# Substitutions in an antibody Fv modelled against a bacterial helix-turn-helix protein

A helical lysine stood out in the site on the target, a bacterial DNA-binding helix-turn-helix protein. In the starting model, both chains of the antibody Fv converged on it, the heavy chain with hydrophobic side chains and the light chain with acidic ones. All structures and effects on binding described here were computed rather than measured.

Target sequence: MSNNEYLDFDDYFNDETKVSKEDKAIIELETLLIGKMIEIREKKGLTQRELAELTGMKQPAIARLEKLQTIPHLTTLIKFLTPLGYKLSIVPIEN

Starting Fv: VH: QITLKESGPTLVKPTQTLTLTCTFSGFSLSKYGVFISWIRQPPGKALEWLALINSSGTKINNPSLKSRLTVTKDTSKNQVVLTMTNMDPVDTATYYCARIVPRFGYAYWGQGTLVTVSS VL: DIQMTQSPSSLSTSVGDRVTITCRASQGIERLLAWYQQKPGKAPKLLIYEASKLLSGVASRFSGSGSGTDFTFTISSLQPEDVATYFCQQGWSDPETFGQGTKLEIK

Residues were numbered sequentially along each chain, not by an antibody scheme, making this lysine target K67. Binder residues are marked heavy or light. Each mutant was built on the best design so far, called the template, and compared with it.

## Heavy I100Y

Heavy I100Y, in CDR-H3, was predicted to weaken binding. The isoleucine had only grazed target K67 and Q69, whereas tyrosine packed against Q69 and hydrogen-bonded to it. Other contacts gave way, including the backbone hydrogen bond between heavy R103 and target L68, which suggested that the ring fitted only at its neighbours' expense.

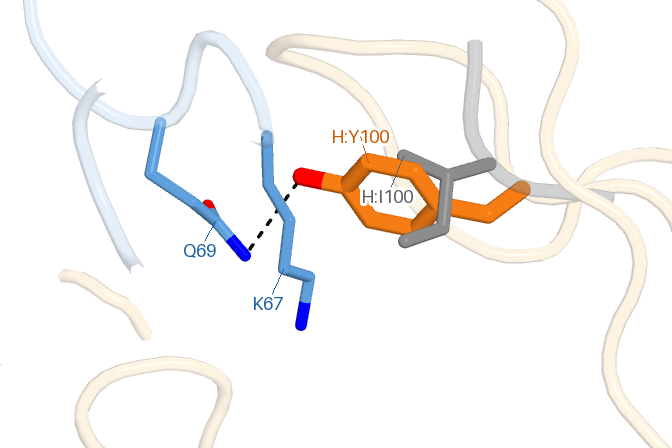
Heavy I100Y, with the old side chain in gray, the new one in orange, and target K67 and Q69 in blue. The close-ups each come from a single predicted structure, whose polar contacts are dashed; the description keeps to bonds found in a majority of the models.

## Heavy Y32L

Weaker binding was also predicted for heavy Y32L, in CDR-H1. The tyrosine had lain along a target helix, covering T31, L32, G35, K36 and E39 and hydrogen-bonding to E39. Leucine, shorter and lacking a hydroxyl, kept only G35. The pose shifted, and heavy T58 lost hydrogen bonds to target R41 and E42.

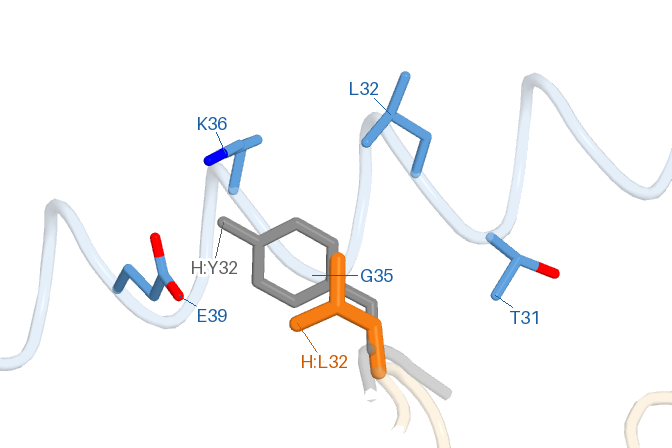
Heavy Y32L beside target T31, L32, G35, K36 and E39.

## Heavy Y32D

Heavy Y32D was predicted to weaken binding greatly, and the complex could not be modelled reliably. Aspartate probably could not cover the helix as the ring had, and its charge may have repelled target E39.

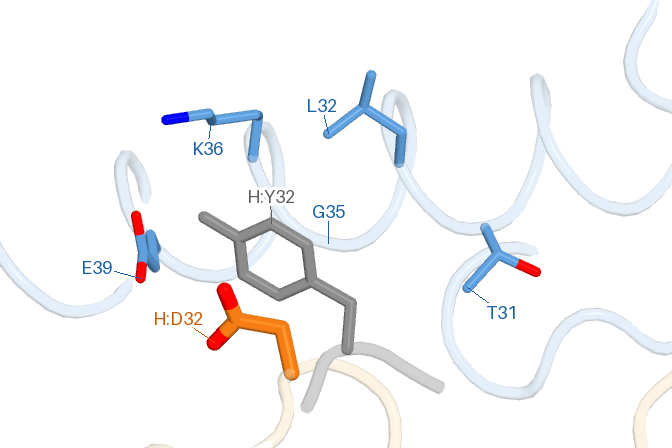
Heavy Y32D laid onto the template's pose, with target T31, L32, G35, K36 and E39.

## Light L55W

In CDR-L2, light L55W sharply weakened predicted binding and left the pose uncertain. The leucine had made no consistent contact with the target, so lost contacts did not explain the result. There may simply have been no room for an indole.

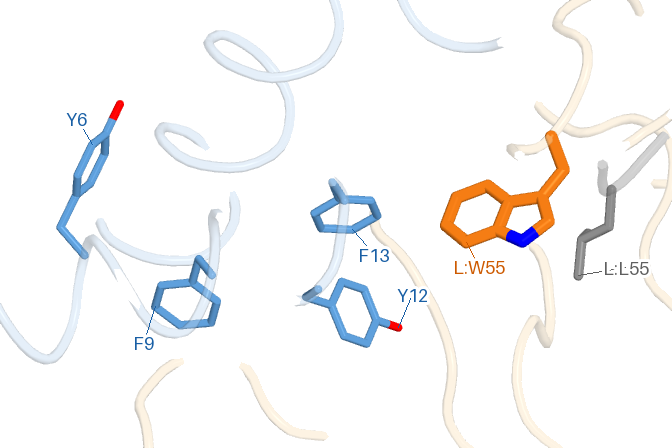
Light L55W with target Y6, F9, Y12 and F13.

## Heavy Y108L

Heavy Y108L, in CDR-H3, was predicted to strengthen binding, and this mutant became the template. Tyrosine had rested against target F9 and hydrogen-bonded to its backbone. Leucine gave up the bond but kept the packing, while heavy I2 in the framework gained contact with target D8. A smaller hydrophobic side chain may have let this stretch of the target settle closer.

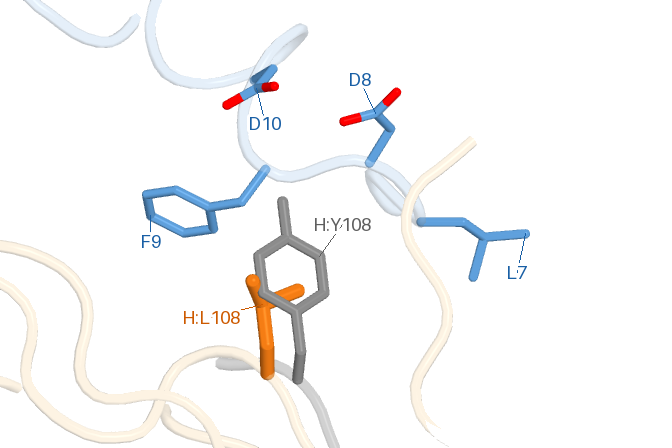
Heavy Y108L with target L7, D8, F9 and D10.

## Heavy I100Q

Heavy I100Q left predicted binding essentially unchanged and was not retained. In the new template, isoleucine packed against target K67 and Q69, of which glutamine kept only Q69. Heavy L52 also lost target K67, but heavy S56 gained target I38, and these changes may have offset one another.

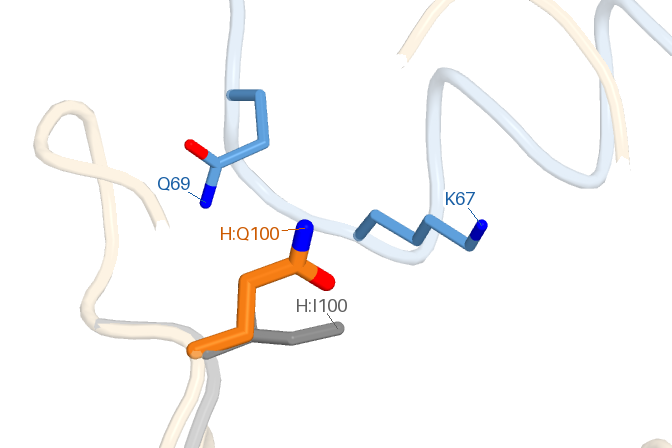
Heavy I100Q beside target K67 and Q69.

## Heavy F104L

Much weaker binding was predicted for heavy F104L, in CDR-H3. The phenylalanine had formed an aromatic cluster with target F9 and Y12, and the mutant yielded no dependable pose. Since leucine is also hydrophobic, the size and flat face of the ring probably mattered.

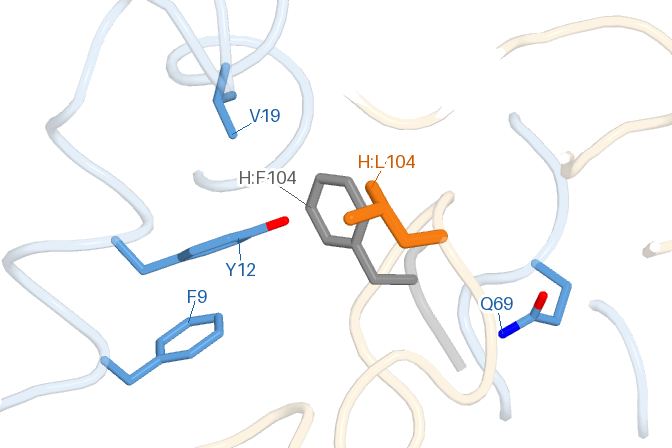
Heavy F104L with target F9, Y12, V19 and Q69.

## Heavy F35E

Heavy F35E, in CDR-H1, was predicted to weaken binding severely. The ring had packed against target E66 and K67, and with glutamate the Fv could not be placed with confidence. Although a carboxylate might have paired with K67, it would probably have been partly buried next to E66.

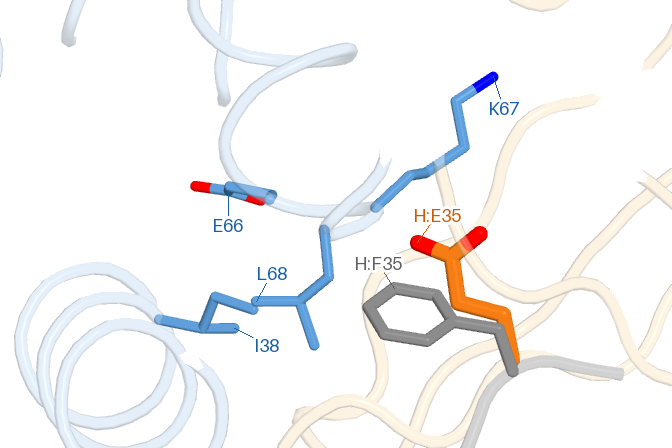
Heavy F35E laid onto the template's pose, with target I38, E66, K67 and L68.

## Heavy S56K

Predicted binding fell steeply with heavy S56K, in CDR-H2. Serine had lightly brushed target G35, I38, E39 and E42. Lysine formed no salt bridge with either glutamate and merely skimmed E42. Meanwhile, hydrogen bonds were lost from heavy Y32 to target E39 and from heavy T58 to target R41 and E42, as though the long side chain had pushed the helix away.

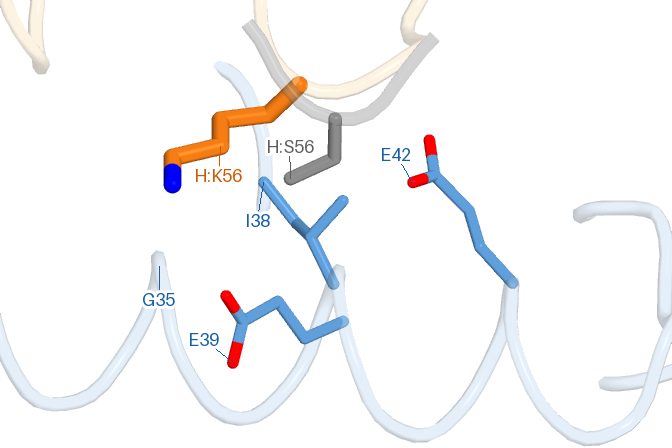
Heavy S56K beside target G35, I38, E39 and E42.

## Light E96W

Light E96W, in CDR-L3, was predicted to weaken binding greatly. The glutamate had formed a salt bridge with target K67, which a bulky, neutral tryptophan could not replace. No reliable pose emerged, suggesting that the lysine's other acidic partner, light D94, could not compensate.

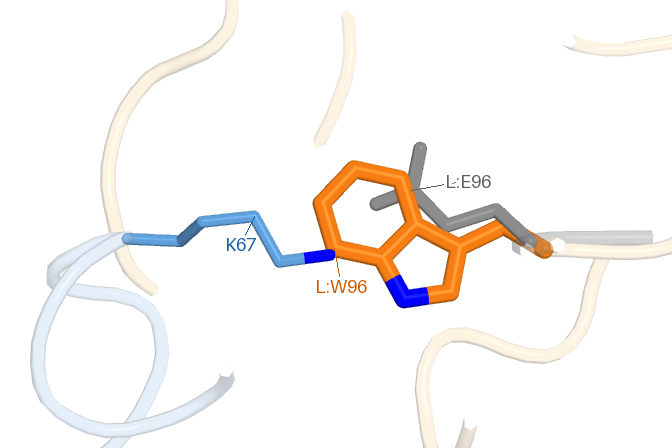
Light E96W laid onto the template's pose, with target K67.

## Heavy R103K

Heavy R103K, in CDR-H3, weakened predicted binding. Lysine preserved the packing against target I27 and the backbone hydrogen bond with L68, but lost the salt bridge to E30 and the contact with I71. Positive charge alone appeared insufficient without the reach and broad guanidinium group of arginine.

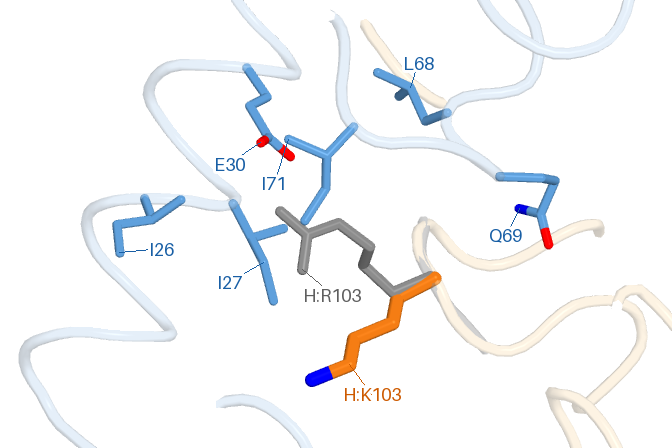
Heavy R103K with target I26, I27, E30, L68, Q69 and I71.

## Heavy Y32I

For heavy Y32I, the prediction was much weaker binding. Isoleucine still touched target T31 and G35 but lost target L32 and E39, including the hydrogen bond, and heavy F104 parted from target Y12. Together with the leucine and aspartate mutants, this implied that the helix favored a long aromatic side chain with a polar tip.

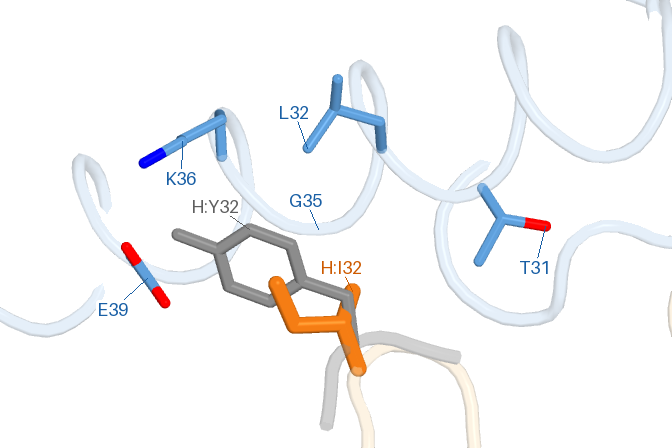
Heavy Y32I beside target T31, L32, G35, K36 and E39.

## Heavy P102L

Heavy P102L, in CDR-H3, was predicted to weaken binding. Proline had contacted only target L68, while leucine also reached E30, I34 and I71. The pose shifted, however, and although heavy F35 and N54 gained target I38, heavy Y32 lost its hydrogen bond to target E39 and heavy I2 left target D8. The added packing apparently did not repay this displacement.

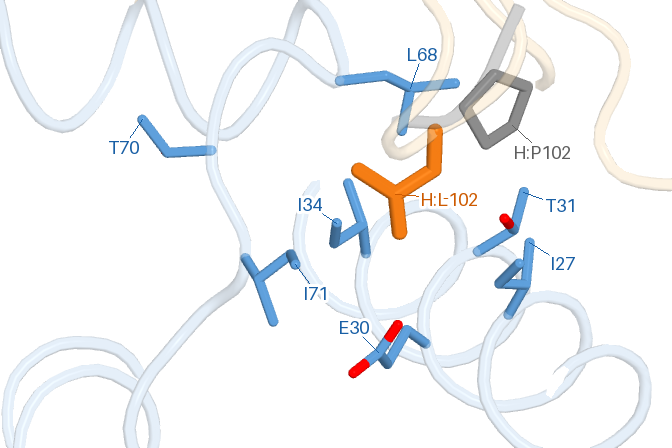
Heavy P102L among target I27, E30, T31, I34, L68, T70 and I71.

## Light L32F

Light L32F, in CDR-L1, made little difference to predicted binding, and the template was kept. Phenylalanine packed against target R64 and T70 just as leucine had. A new contact between light S93 and target P60 brought no evident benefit.

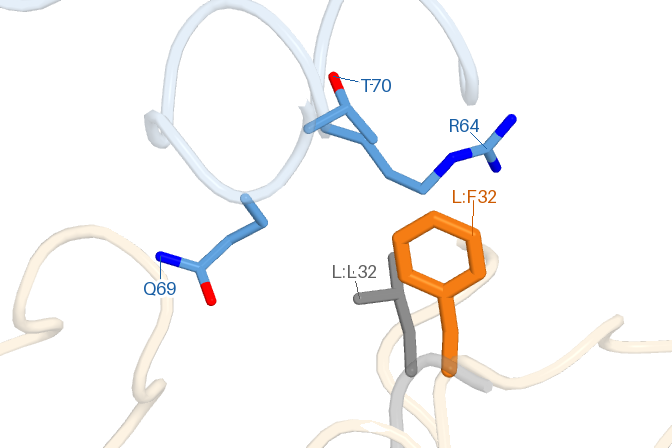
Light L32F beside target R64, Q69 and T70.

## Heavy F104V

Heavy F104V was predicted to weaken binding drastically. Like leucine at this position, valine gave no trustworthy pose, supporting the inference that a smaller aliphatic group could not replace the ring against target F9 and Y12.

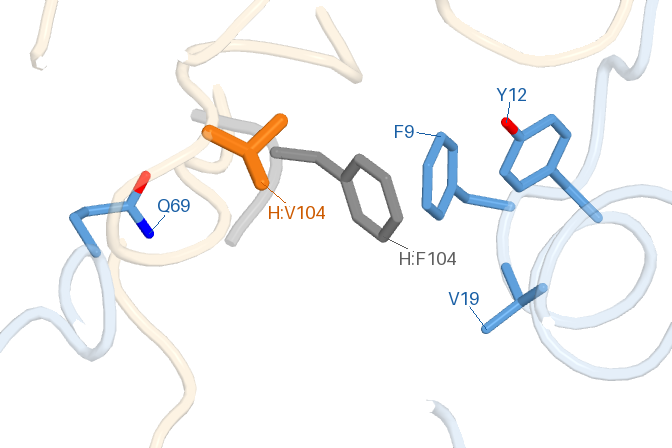
Heavy F104V laid onto the template's pose, with target F9, Y12, V19 and Q69.

## Heavy I100L

Stronger binding was predicted for heavy I100L, which joined heavy Y108L in the template. Leucine contacted target K67 and Q69, as isoleucine had. Heavy F35 gained target L68, while heavy L52 lost target K67 and light L32 lost target R64. These exchanges did not clearly explain the gain, though moving the side-chain branch away from the backbone may have eased the fit without adding tyrosine's bulk or glutamine's polarity.

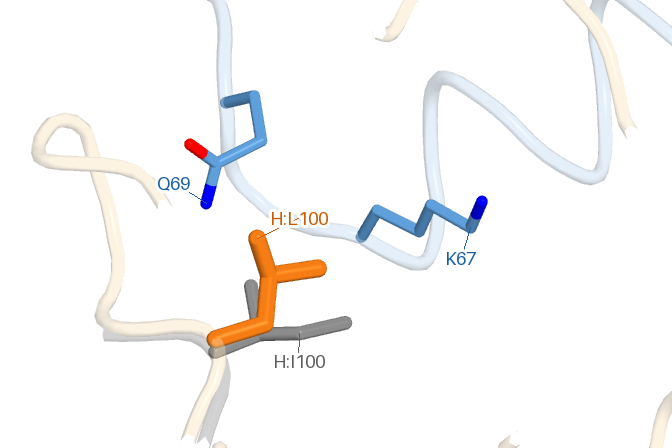
Heavy I100L beside target K67 and Q69.

## Light L32R

Light L32R was predicted to weaken binding greatly. Leucine had rested against target T70, and with arginine no convincing complex was obtained. Because phenylalanine had been tolerated, charge was a likelier cause than size, perhaps through repulsion from nearby target R64.

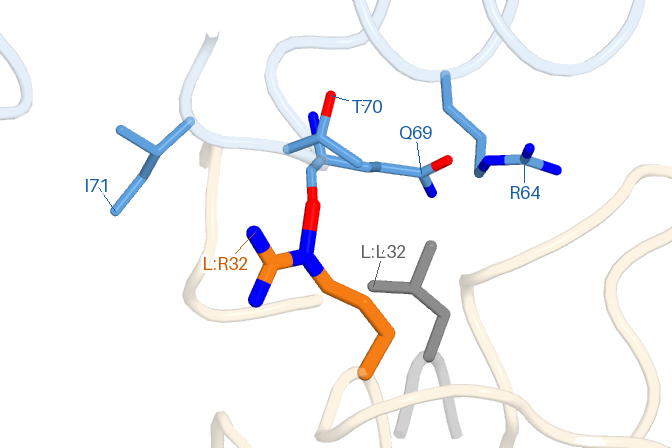
Light L32R with target R64, Q69, T70 and I71.

## Heavy I100L/Y108L and the preferences of the site

The best design carried heavy I100L/Y108L with an unchanged light chain. It was predicted to bind much more strongly than the starting Fv, although its interface was modelled with only moderate confidence.

Final Fv: VH: QITLKESGPTLVKPTQTLTLTCTFSGFSLSKYGVFISWIRQPPGKALEWLALINSSGTKINNPSLKSRLTVTKDTSKNQVVLTMTNMDPVDTATYYCARLVPRFGYALWGQGTLVTVSS VL: DIQMTQSPSSLSTSVGDRVTITCRASQGIERLLAWYQQKPGKAPKLLIYEASKLLSGVASRFSGSGSGTDFTFTISSLQPEDVATYFCQQGWSDPETFGQGTKLEIK

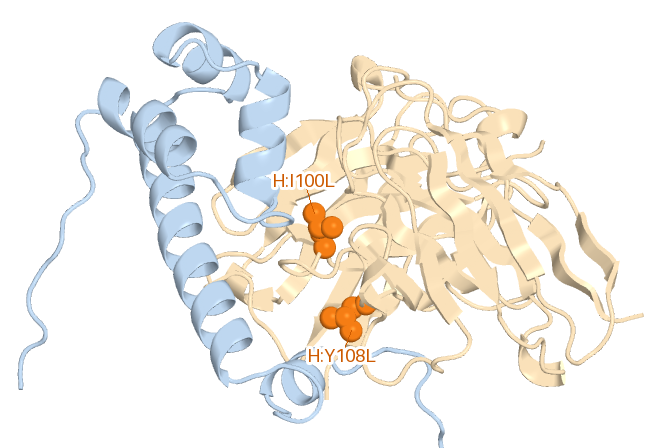
The whole final complex, with the target in pale blue, the binder in pale orange and heavy I100L/Y108L as orange spheres.

The predictions favored a binder that surrounded target K67 with acids at light 94 and 96 and a phenylalanine at heavy 35. Along the helix bearing target E39, they favored tyrosine at heavy 32, a small residue at heavy 56 and intact hydrogen bonds from heavy T58. In CDR-H3, they favored proline at heavy 102 against target L68, arginine at heavy 103 to pair with target E30, and an aromatic ring at heavy 104 against target F9. Light D94 and heavy T58 were never varied, so their roles rested on contacts alone.

Leucine was the preferred residue among those tried at heavy 100 and 108, and either leucine or phenylalanine served at light 32. The predictions disfavored removing the rings at heavy 32, 35 and 104, introducing charge at heavy 32, 35 or 56 or light 32, and placing large aromatics at heavy 100, light 55 or light 96. Overall, they favored modest hydrophobic adjustments that preserved the salt bridges and the hydrogen bonds along the E39 helix over larger side chains that gained local contacts but disturbed their neighbours.